Side-chain changes in a minibinder against methionine synthase

The starting design is a 93-residue minibinder, modelled with its strands, a long loop and a helix lying against methionine synthase from Bacillota. The target sequence may represent a single domain of the enzyme.

Target: MDIYEEIRRNLLGGKADEVVNLIKKAIAVCYPPESVLKEGLILGVDTLAYKFRNSEVCVPEALRVARALNAGLRCLTPYLDQGGARQCTAVIGTVEGDVHDIGKNLVKIYLSTLNIDMVDLGVDVTKEEFVEAAVENEAKLVMASALLPTTVCELRGIIEELERAGIRDKVIVFVGGLSVSREYADEIGADYYTRDAIELRDFLNKNLSKILKEI

Starting design: PNVEITRSGDRLEARFTADGEDYTVTGDLYETFVLLTLFDENGRVELSMPLLKEPGDPSLPNVSSISLKVPPDSEAERIALEVLQRMLDIFRQ

Here is the predicted structure of the unmutated complex.
Amino acid sequence: MDIYEEIRRNLLGGKADEVVNLIKKAIAVCYPPESVLKEGLILGVDTLAYKFRNSEVCVPEALRVARALNAGLRCLTPYLDQGGARQCTAVIGTVEGDVHDIGKNLVKIYLSTLNIDMVDLGVDVTKEEFVEAAVENEAKLVMASALLPTTVCELRGIIEELERAGIRDKVIVFVGGLSVSREYADEIGADYYTRDAIELRDFLNKNLSKILKEI
Amino acid sequence: PNVEITRSGDRLEARFTADGEDYTVTGDLYETFVLLTLFDENGRVELSMPLLKEPGDPSLPNVSSISLKVPPDSEAERIALEVLQRMLDIFRQ
């Protein structure tokens, strides 16, 4: 059984400590951190989603897997930092009223491979906190996630708060999340919309220098 | 436990007391997912569960991180998870 299968098995068993130990072992013998992320953790989560949809996993089991996933992601994050010169600073968070963080954490991880300095505000972040952090950190990118239909409106609030603070034209706003549509992102005046952390990484890898010149 | 779940349209609600604290559990049915929420006066936790995500869909995982503000394996956690499961089962009917 390869190390990626071993990570997936322990992830689906909700064994957070074993997932962390296996990740550390994989890194110690020089497995690529991005491969550990994709083949160990992400593939395991896809398996969980399938099982949950088919009623093969109950709520307590799903909670334990989610906890183990977050532990693994937290453990893996430092090994994905390339340590080179930073291109810019980004502020990232999940909007007020929303506690979804797995998608946000994946975005943070993938963008760290591009030498973007990621300031993670966490979850349940107010529009004022987004703007305050953007000012304090001189951020060029503001990234906000909303999972729920009832919290999607907070994305508009963030953009309005950036305008009220006089910095809307000094930042590029990215929005995403399960309930966010491209149509709504356009309606509220977001600069970019994404539903996939890997697609966002690839987009910025190609376009970030151009985008930064526009502000 | 004998926690009563009440329903109003696409919303389920339950309340319980555990370890000296009062909790509210809500379930909300949306077109593509269910939202299961546990909270007290000091905070909330949300768990979103996809109903329609197909296997192999490249979109971000829909299993939300859950930060229960109660100790793991506590009475509050056990009751909360049982009520959340019952709410999910009701929505899946």
């Amino acid at each position: 059984m390869d190390i990626y299968e071993e990570i997936r098995r322990n992830l689906l068993g909700g064994k957070a400590d074993e997932v962390v130990n296996l990740i550390k072992k994989a890194i110690a013998v020089c497995y690529p951190p991005e491969s550990v992320l994709k083949e160990g953790l992400i593939l395991g989560v896809d398996t969980l989603a399938y099982k949950f949809r088919n009623s093969e996993v109950c709520v307590p089991e799903a909670l334990r897997v989610a906890r183990a996933l977050n532990a693994g992601l937290r453990c893996l994050t430092p090994y994905l930092d390339q340590g080179g010169a930073r291109q810019c600073t980004a502020v990232i968070g999940t909007v007020e009223g929303d506690v979804h963080d797995i998608g946000k954490n994946l975005v943070k991880i993938y963008l760290s491979t591009l030498n973007i300095d990621m300031v993670d505000l966490g979850v349940d972040v107010t529009k004022e906190e987004f703007v305050e952090a953007a000012v304090e950190n001189e951020a060029k990118l503001v990234m906000a996630s909303a999972l729920l239909p009832t919290t999607v409106c907070e994305l508009r609030g963030i953009i309005e708060e950036l305008e009220r603070a006089g910095i809307r034209d000094k930042v590029i706003v990215f929005v995403g999340g399960l309930s966010v549509s491209r149509e709504y992102a356009d309606e509220i005046g977001a600069d970019y919309y994404t539903r996939d952390a890997i697609e966002l990484r690839d987009f910025l890898n190609k376009n970030l220098s151009k985008i930064l010149k526009e502000i | 436990p004998n926690v009563e779940i009440t329903r109003s349209g696409d919303r389920l609600e339950a309340r319980f007391t555990a370890d000296g604290e009062d909790y509210t559990v809500t379930g909300d049915l949306y077109e593509t997912f269910v939202l299961l929420t546990l909270f007290d006066e000091n905070g909330r936790v949300e768990l979103s569960m996809p109903l329609l995500k197909e296997p192999g869909d490249p979109s971000l995982p829909n299993v939300s991180s859950i930060s229960l503000k109660v100790p793991p394996d506590s009475e509050a956690e056990r009751i909360a998870l049982e009520v959340l499961q019952r709410m999910l089962d009701i929505f899946r009917q």

All structures and rankings here are computed predictions of the interface, and none has been checked by experiment.

At the start, binder Tyr30, Phe33 and Leu35 rest on target Pro149, Leu178 and Leu148, respectively. The long loop sets Pro61, Val63 and Ile66 against target Val45, Leu48 and Leu63, while its Asp57 and Leu60 meet target Arg195. The binder's helix runs past target Phe52, Val59 and Pro60, and its Glu77 forms a salt bridge with target Arg67. Each mutant is made from the best design so far, called the parent, and compared with it.

Ser48Tyr ranks about the same as the parent and is not kept. The serine, on the binder's fifth strand, has no lasting contact with the target, whereas the longer tyrosine reaches target His100. An added contact does not necessarily make a better interface.

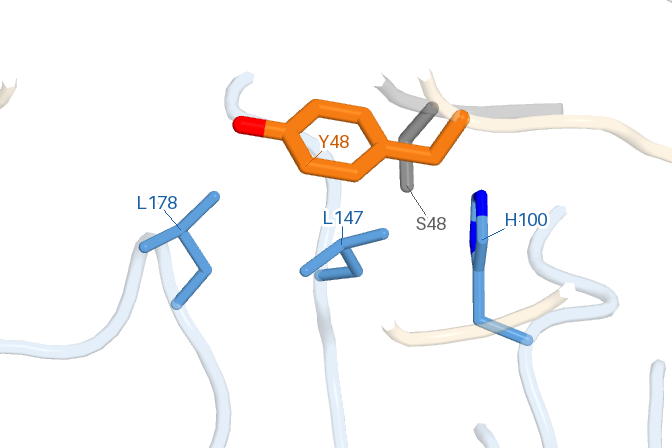
Ser48Tyr near target His100, Leu147 and Leu178, with the old side chain in gray, the new one in orange and target residues in blue. Only one of the repeated predictions is pictured each time, with dashes for its possible hydrogen bonds; the discussion ignores those that don't recur across predictions.

Gln85Lys ranks worse, so the glutamine stays. From the binder's helix, it lies against target Cys58 and Val59 and hydrogen-bonds to the Val59 backbone. The lysine mutant cannot be placed reliably, so its contacts are unknown. A neutral amide, able to both donate and accept hydrogen bonds, may suit this stretch of backbone better than a charged amine.

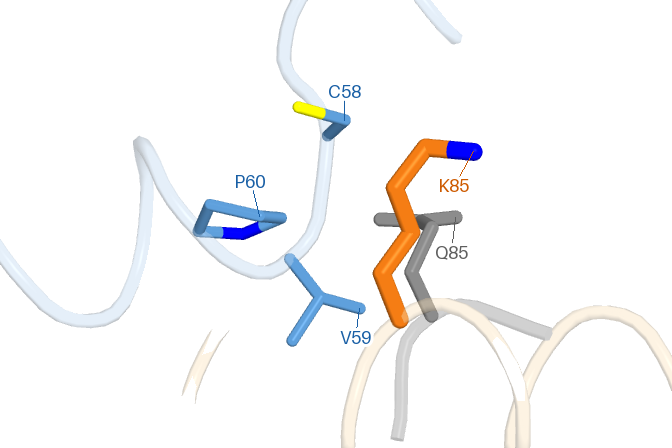
Gln85Lys with target Cys58, Val59 and Pro60.

With Ser59Phe, the design ranks far better and becomes the parent. The serine, in the long loop, only grazes target Arg195, and the phenylalanine only grazes target Phe52. The binder shifts, however: its Asp57 now forms a salt bridge with target Arg53, and both Asp57 and Leu60 lie against that arginine. Since the ring itself touches so little, it may act indirectly, by favoring this placement of the loop.

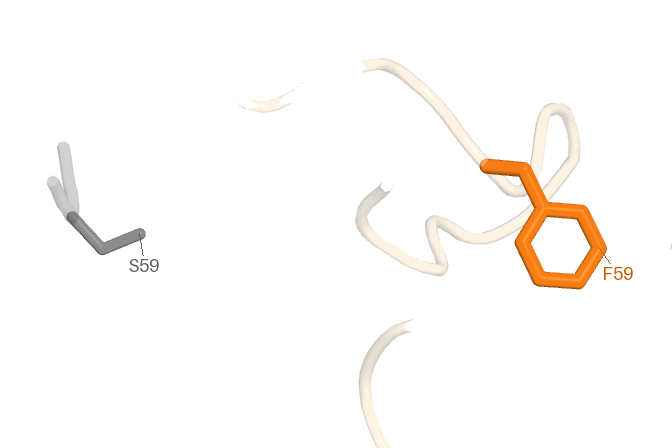
Ser59Phe, with the old binder superimposed on the new pose and no target residue near enough to draw.

Pro72Glu leaves the ranking essentially unchanged, and the proline is retained. Either residue at this loop position leans on target Arg67. A glutamate beside an arginine might be expected to form a salt bridge, but none appears in the model.

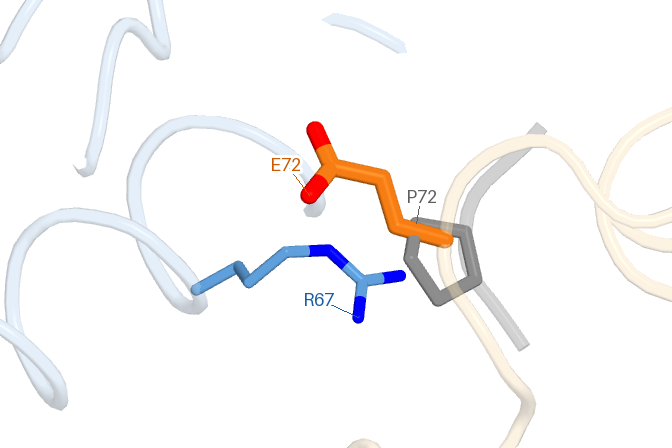
Pro72Glu beside target Arg67.

The Leu60Pro mutant ranks far worse and is set aside. In the parent, this loop leucine rests on target Arg53; the proline meets target Leu178 instead, in a shifted pose. Binder Phe59 picks up target Ala62, but binder Asp57 loses its salt bridge to Arg53 and binder Leu51 leaves target Phe52. Proline is shorter than leucine and restricts the backbone, and either property could unsettle the loop.

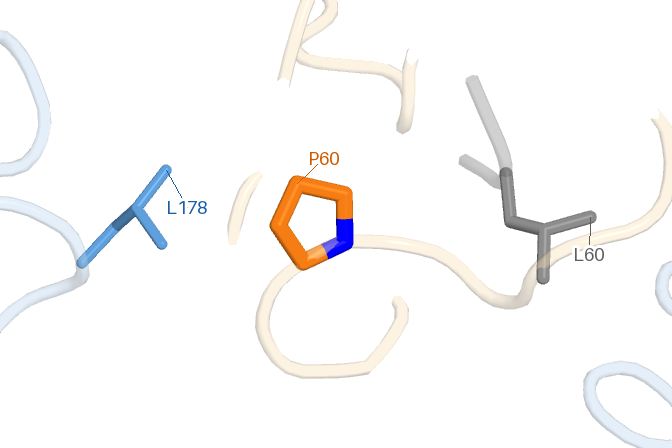
Leu60Pro and target Leu178, with the old binder overlaid on the new pose.

Val63Glu also ranks far worse, leaving the parent in place. The loop valine sits against Val45 and Ala66 on the target's helices, while the glutamate merely brushes target Ile102. The binder moves, and although its Gln85 gains contact with target Cys58, its Asp57 and Leu60 both let go of target Arg53. The likely cause is the cost of taking a carboxylate out of water and into a nonpolar pocket.

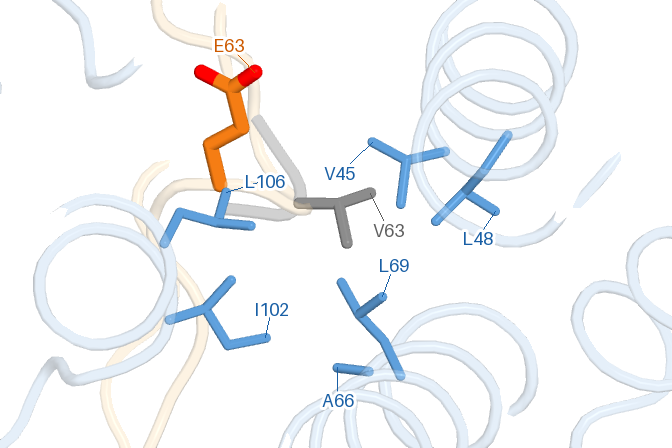
Val63Glu among target Val45, Leu48, Ala66, Leu69, Ile102 and Leu106.

Ser65Asp ranks better and is carried forward alongside Ser59Phe. Old and new side chains both lie on target Leu147, and the differences appear elsewhere in the loop. Binder Val63 gains target Leu48, binder Pro61 loses target Ala62, and binder Ser67 moves its hydrogen bond from the backbone of target Val99 to that of His100. The aspartate forms no salt bridge with the target, so the benefit may come from a subtle reseating of the loop.

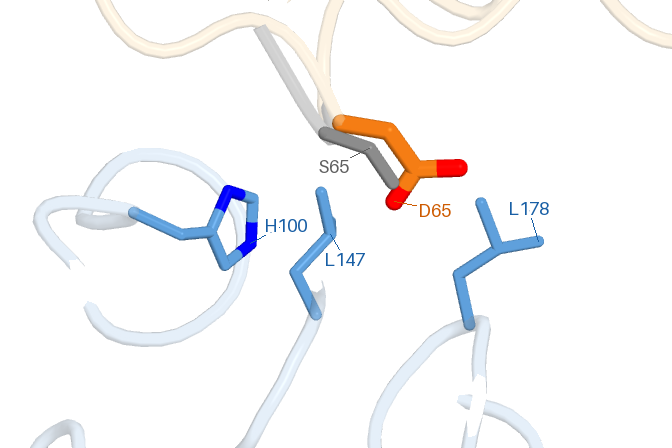
Ser65Asp with target His100, Leu147 and Leu178.

Leu51Asp gives a design that ranks far worse, and it is dropped. The leucine, on the fifth strand, covers target Phe52, whereas the aspartate makes only glancing contact with target Arg53. As the pose changes, binder Val45 comes off target Val99, and binder Met49 comes off target Val59 and Leu63. New hydrogen bonds from binder Arg92 to target Ser55 and the Phe52 backbone do not compensate. The aromatic ring seems to need a nonpolar partner here, even with a positive charge next door.

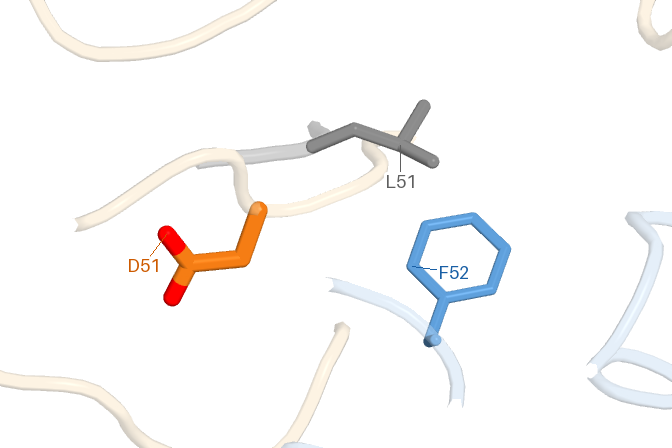
Leu51Asp beside target Phe52.

Val63Leu ranks worse, so valine remains. In the current parent it nestles among target Val45, Leu48, Val65 and Ala66. Leucine keeps Val45 and Leu48 and reaches target Leu69, but gives up Val65 and Ala66. Binder Pro58 gains target Arg53, and the hydrogen bond from binder Ser67 returns to the backbone of target Val99. Taken with the larger penalty for glutamate, this suggests that the pocket selects for nonpolar character first and then for shape.

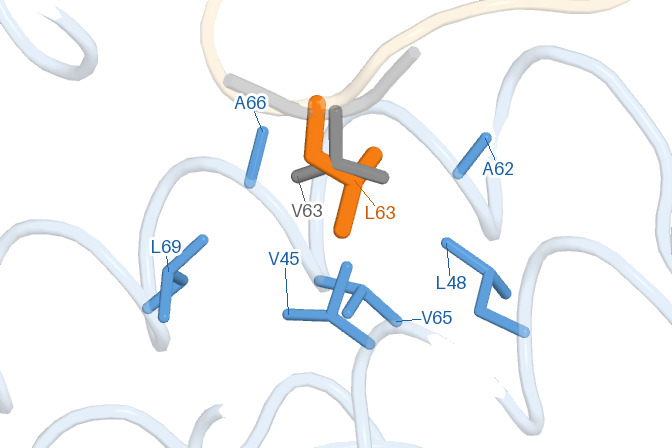
Val63Leu among target Val45, Leu48, Ala62, Val65, Ala66 and Leu69.

Phe59Val ranks far worse than the parent and is not adopted. The light touch of phenylalanine on target Phe52 disappears, and valine finds no steady partner. The salt bridge from binder Asp57 to target Arg53 goes too, as does the contact of binder Leu60 with that arginine. Being hydrophobic is apparently not enough at this position.

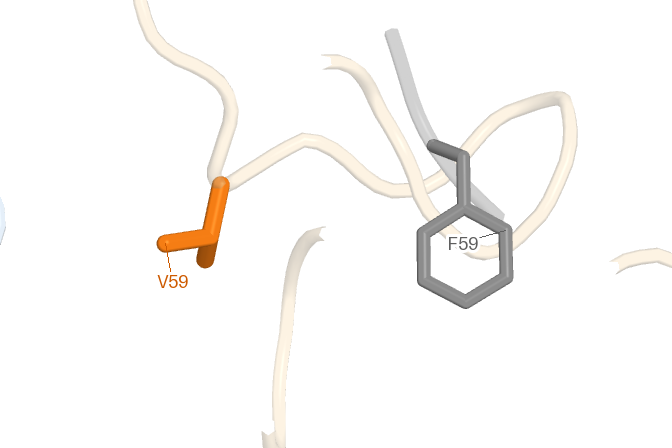
Phe59Val, with the old binder superimposed on the new pose and no target residue within drawing range.

Phe59His likewise ranks far worse, and phenylalanine stays. Histidine skims target Leu178 and Arg195 in place of Phe52. Contacts form elsewhere, including a hydrogen bond from binder Ser48 to target His100, but the same links to target Arg53 are lost, and binder Pro61 parts from target Phe52. Serine, valine and histidine all fail to support the arrangement around Arg53, which suggests that it depends on a large, nonpolar ring at binder position 59.

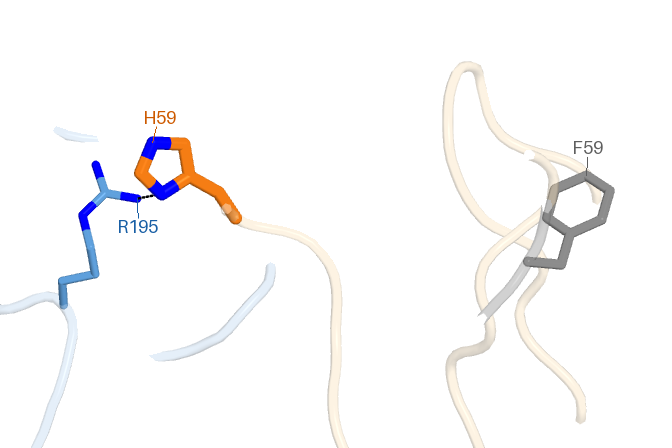
Phe59His and target Arg195, with the old binder overlaid on the new pose.

Leu81Gly ranks better, making this mutant the new parent. The leucine, in the binder's helix, presses on target Pro60 and Leu63; glycine hardly reaches these or Val59. Binder Leu84 now meets target Val59, binder Pro58 meets target Arg53, and binder Ser67 hydrogen-bonds to target His100 without using its backbone. Meanwhile, binder Met49 and Ile66 lose target Leu63. Glycine usually destabilizes a helix, and this exchange of contacts does not clearly explain the gain. Removing bulk may let neighboring residues settle more comfortably.

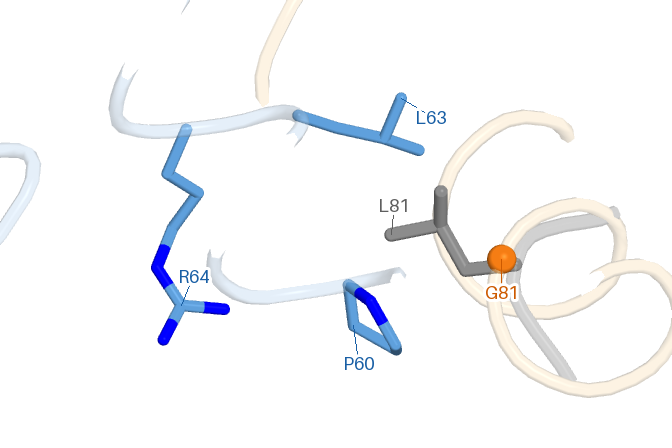
Leu81Gly facing target Pro60, Leu63 and Arg64.

Leu68Ile ranks level with the parent, which keeps its leucine. Both isomers reach from the loop to target Leu63 and Arg67, so this site appears indifferent to where the side chain branches.

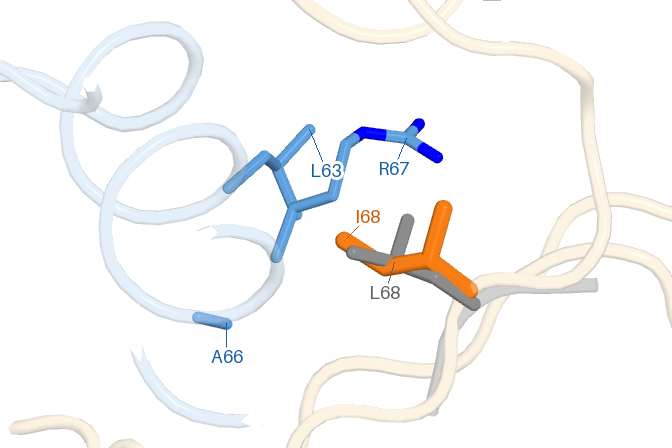
Leu68Ile with target Leu63, Ala66 and Arg67.

With Ile66Met, the design ranks worse and is discarded. The loop isoleucine spans target Ala62 and Ala66, while methionine holds only Ala66. Binder Val63 loses target Val65, and binder Ser67 trades target His100 for the Val99 backbone. The gains, including a salt bridge from binder Arg44 to target Asp124, do not offset this. A stiff, branched side chain probably covers the small alanines better than a flexible, straight one.

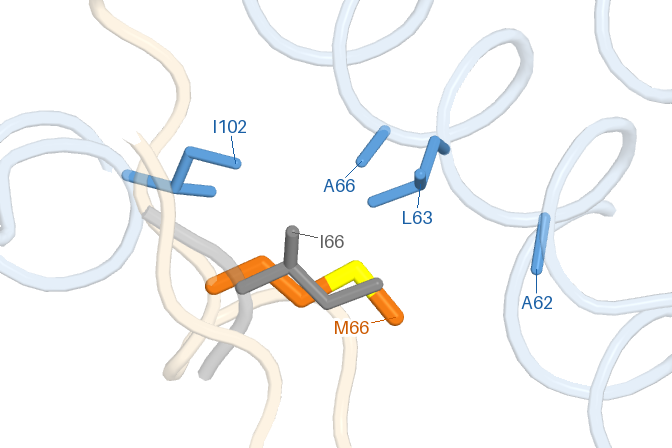
Ile66Met among target Ala62, Leu63, Ala66 and Ile102.

Lys69Ala makes no appreciable difference to the ranking and is not carried forward. The loop lysine scarcely meets target Val99, whereas alanine sits against it, and the salt bridge between binder Arg44 and target Asp124 appears again. The lysine's length and charge seem dispensable, and in neither mutant does that bridge come with an improvement.

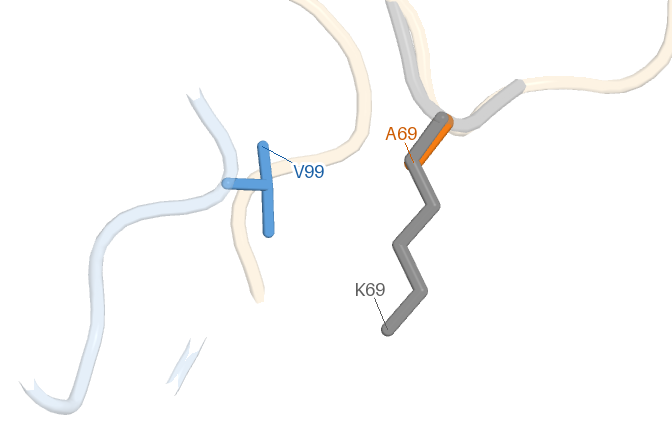
Lys69Ala beside target Val99.

The best design overall is Ser59Phe/Ser65Asp/Leu81Gly. It ranks far better than the start, and its interface is predicted with confidence.

Final design: PNVEITRSGDRLEARFTADGEDYTVTGDLYETFVLLTLFDENGRVELSMPLLKEPGDPFLPNVSDISLKVPPDSEAERIAGEVLQRMLDIFRQ

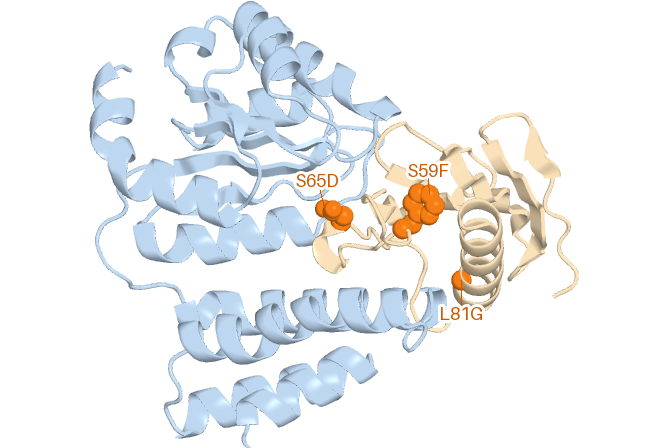
The whole final complex, with the target in pale blue, the binder in pale orange and the side chains that differ from the start as orange spheres.

The predictions favor a binder that covers the target's nonpolar helical surface with closely fitted side chains: Leu51 on target Phe52, a compact Val63 among target Val45, Leu48, Val65, Ala66 and Leu69, and a branched Ile66 over target Ala62 and Ala66. They also favor a loop that brings binder Asp57 and Leu60 to target Arg53, an arrangement seen only with phenylalanine among the residues tried at position 59. Elsewhere on the binder, aspartate is preferred to serine at 65, glycine to leucine at 81, and glutamine, with its hydrogen bond to the target Val59 backbone, to lysine at 85. Binder positions 48, 68, 69 and 72 tolerate the mutations tried without benefiting.

For predicted binding, the changes to avoid are a negative charge at binder position 51 or 63, proline at 60, a smaller or more polar residue at 59, and longer hydrophobic replacements at 63 and 66.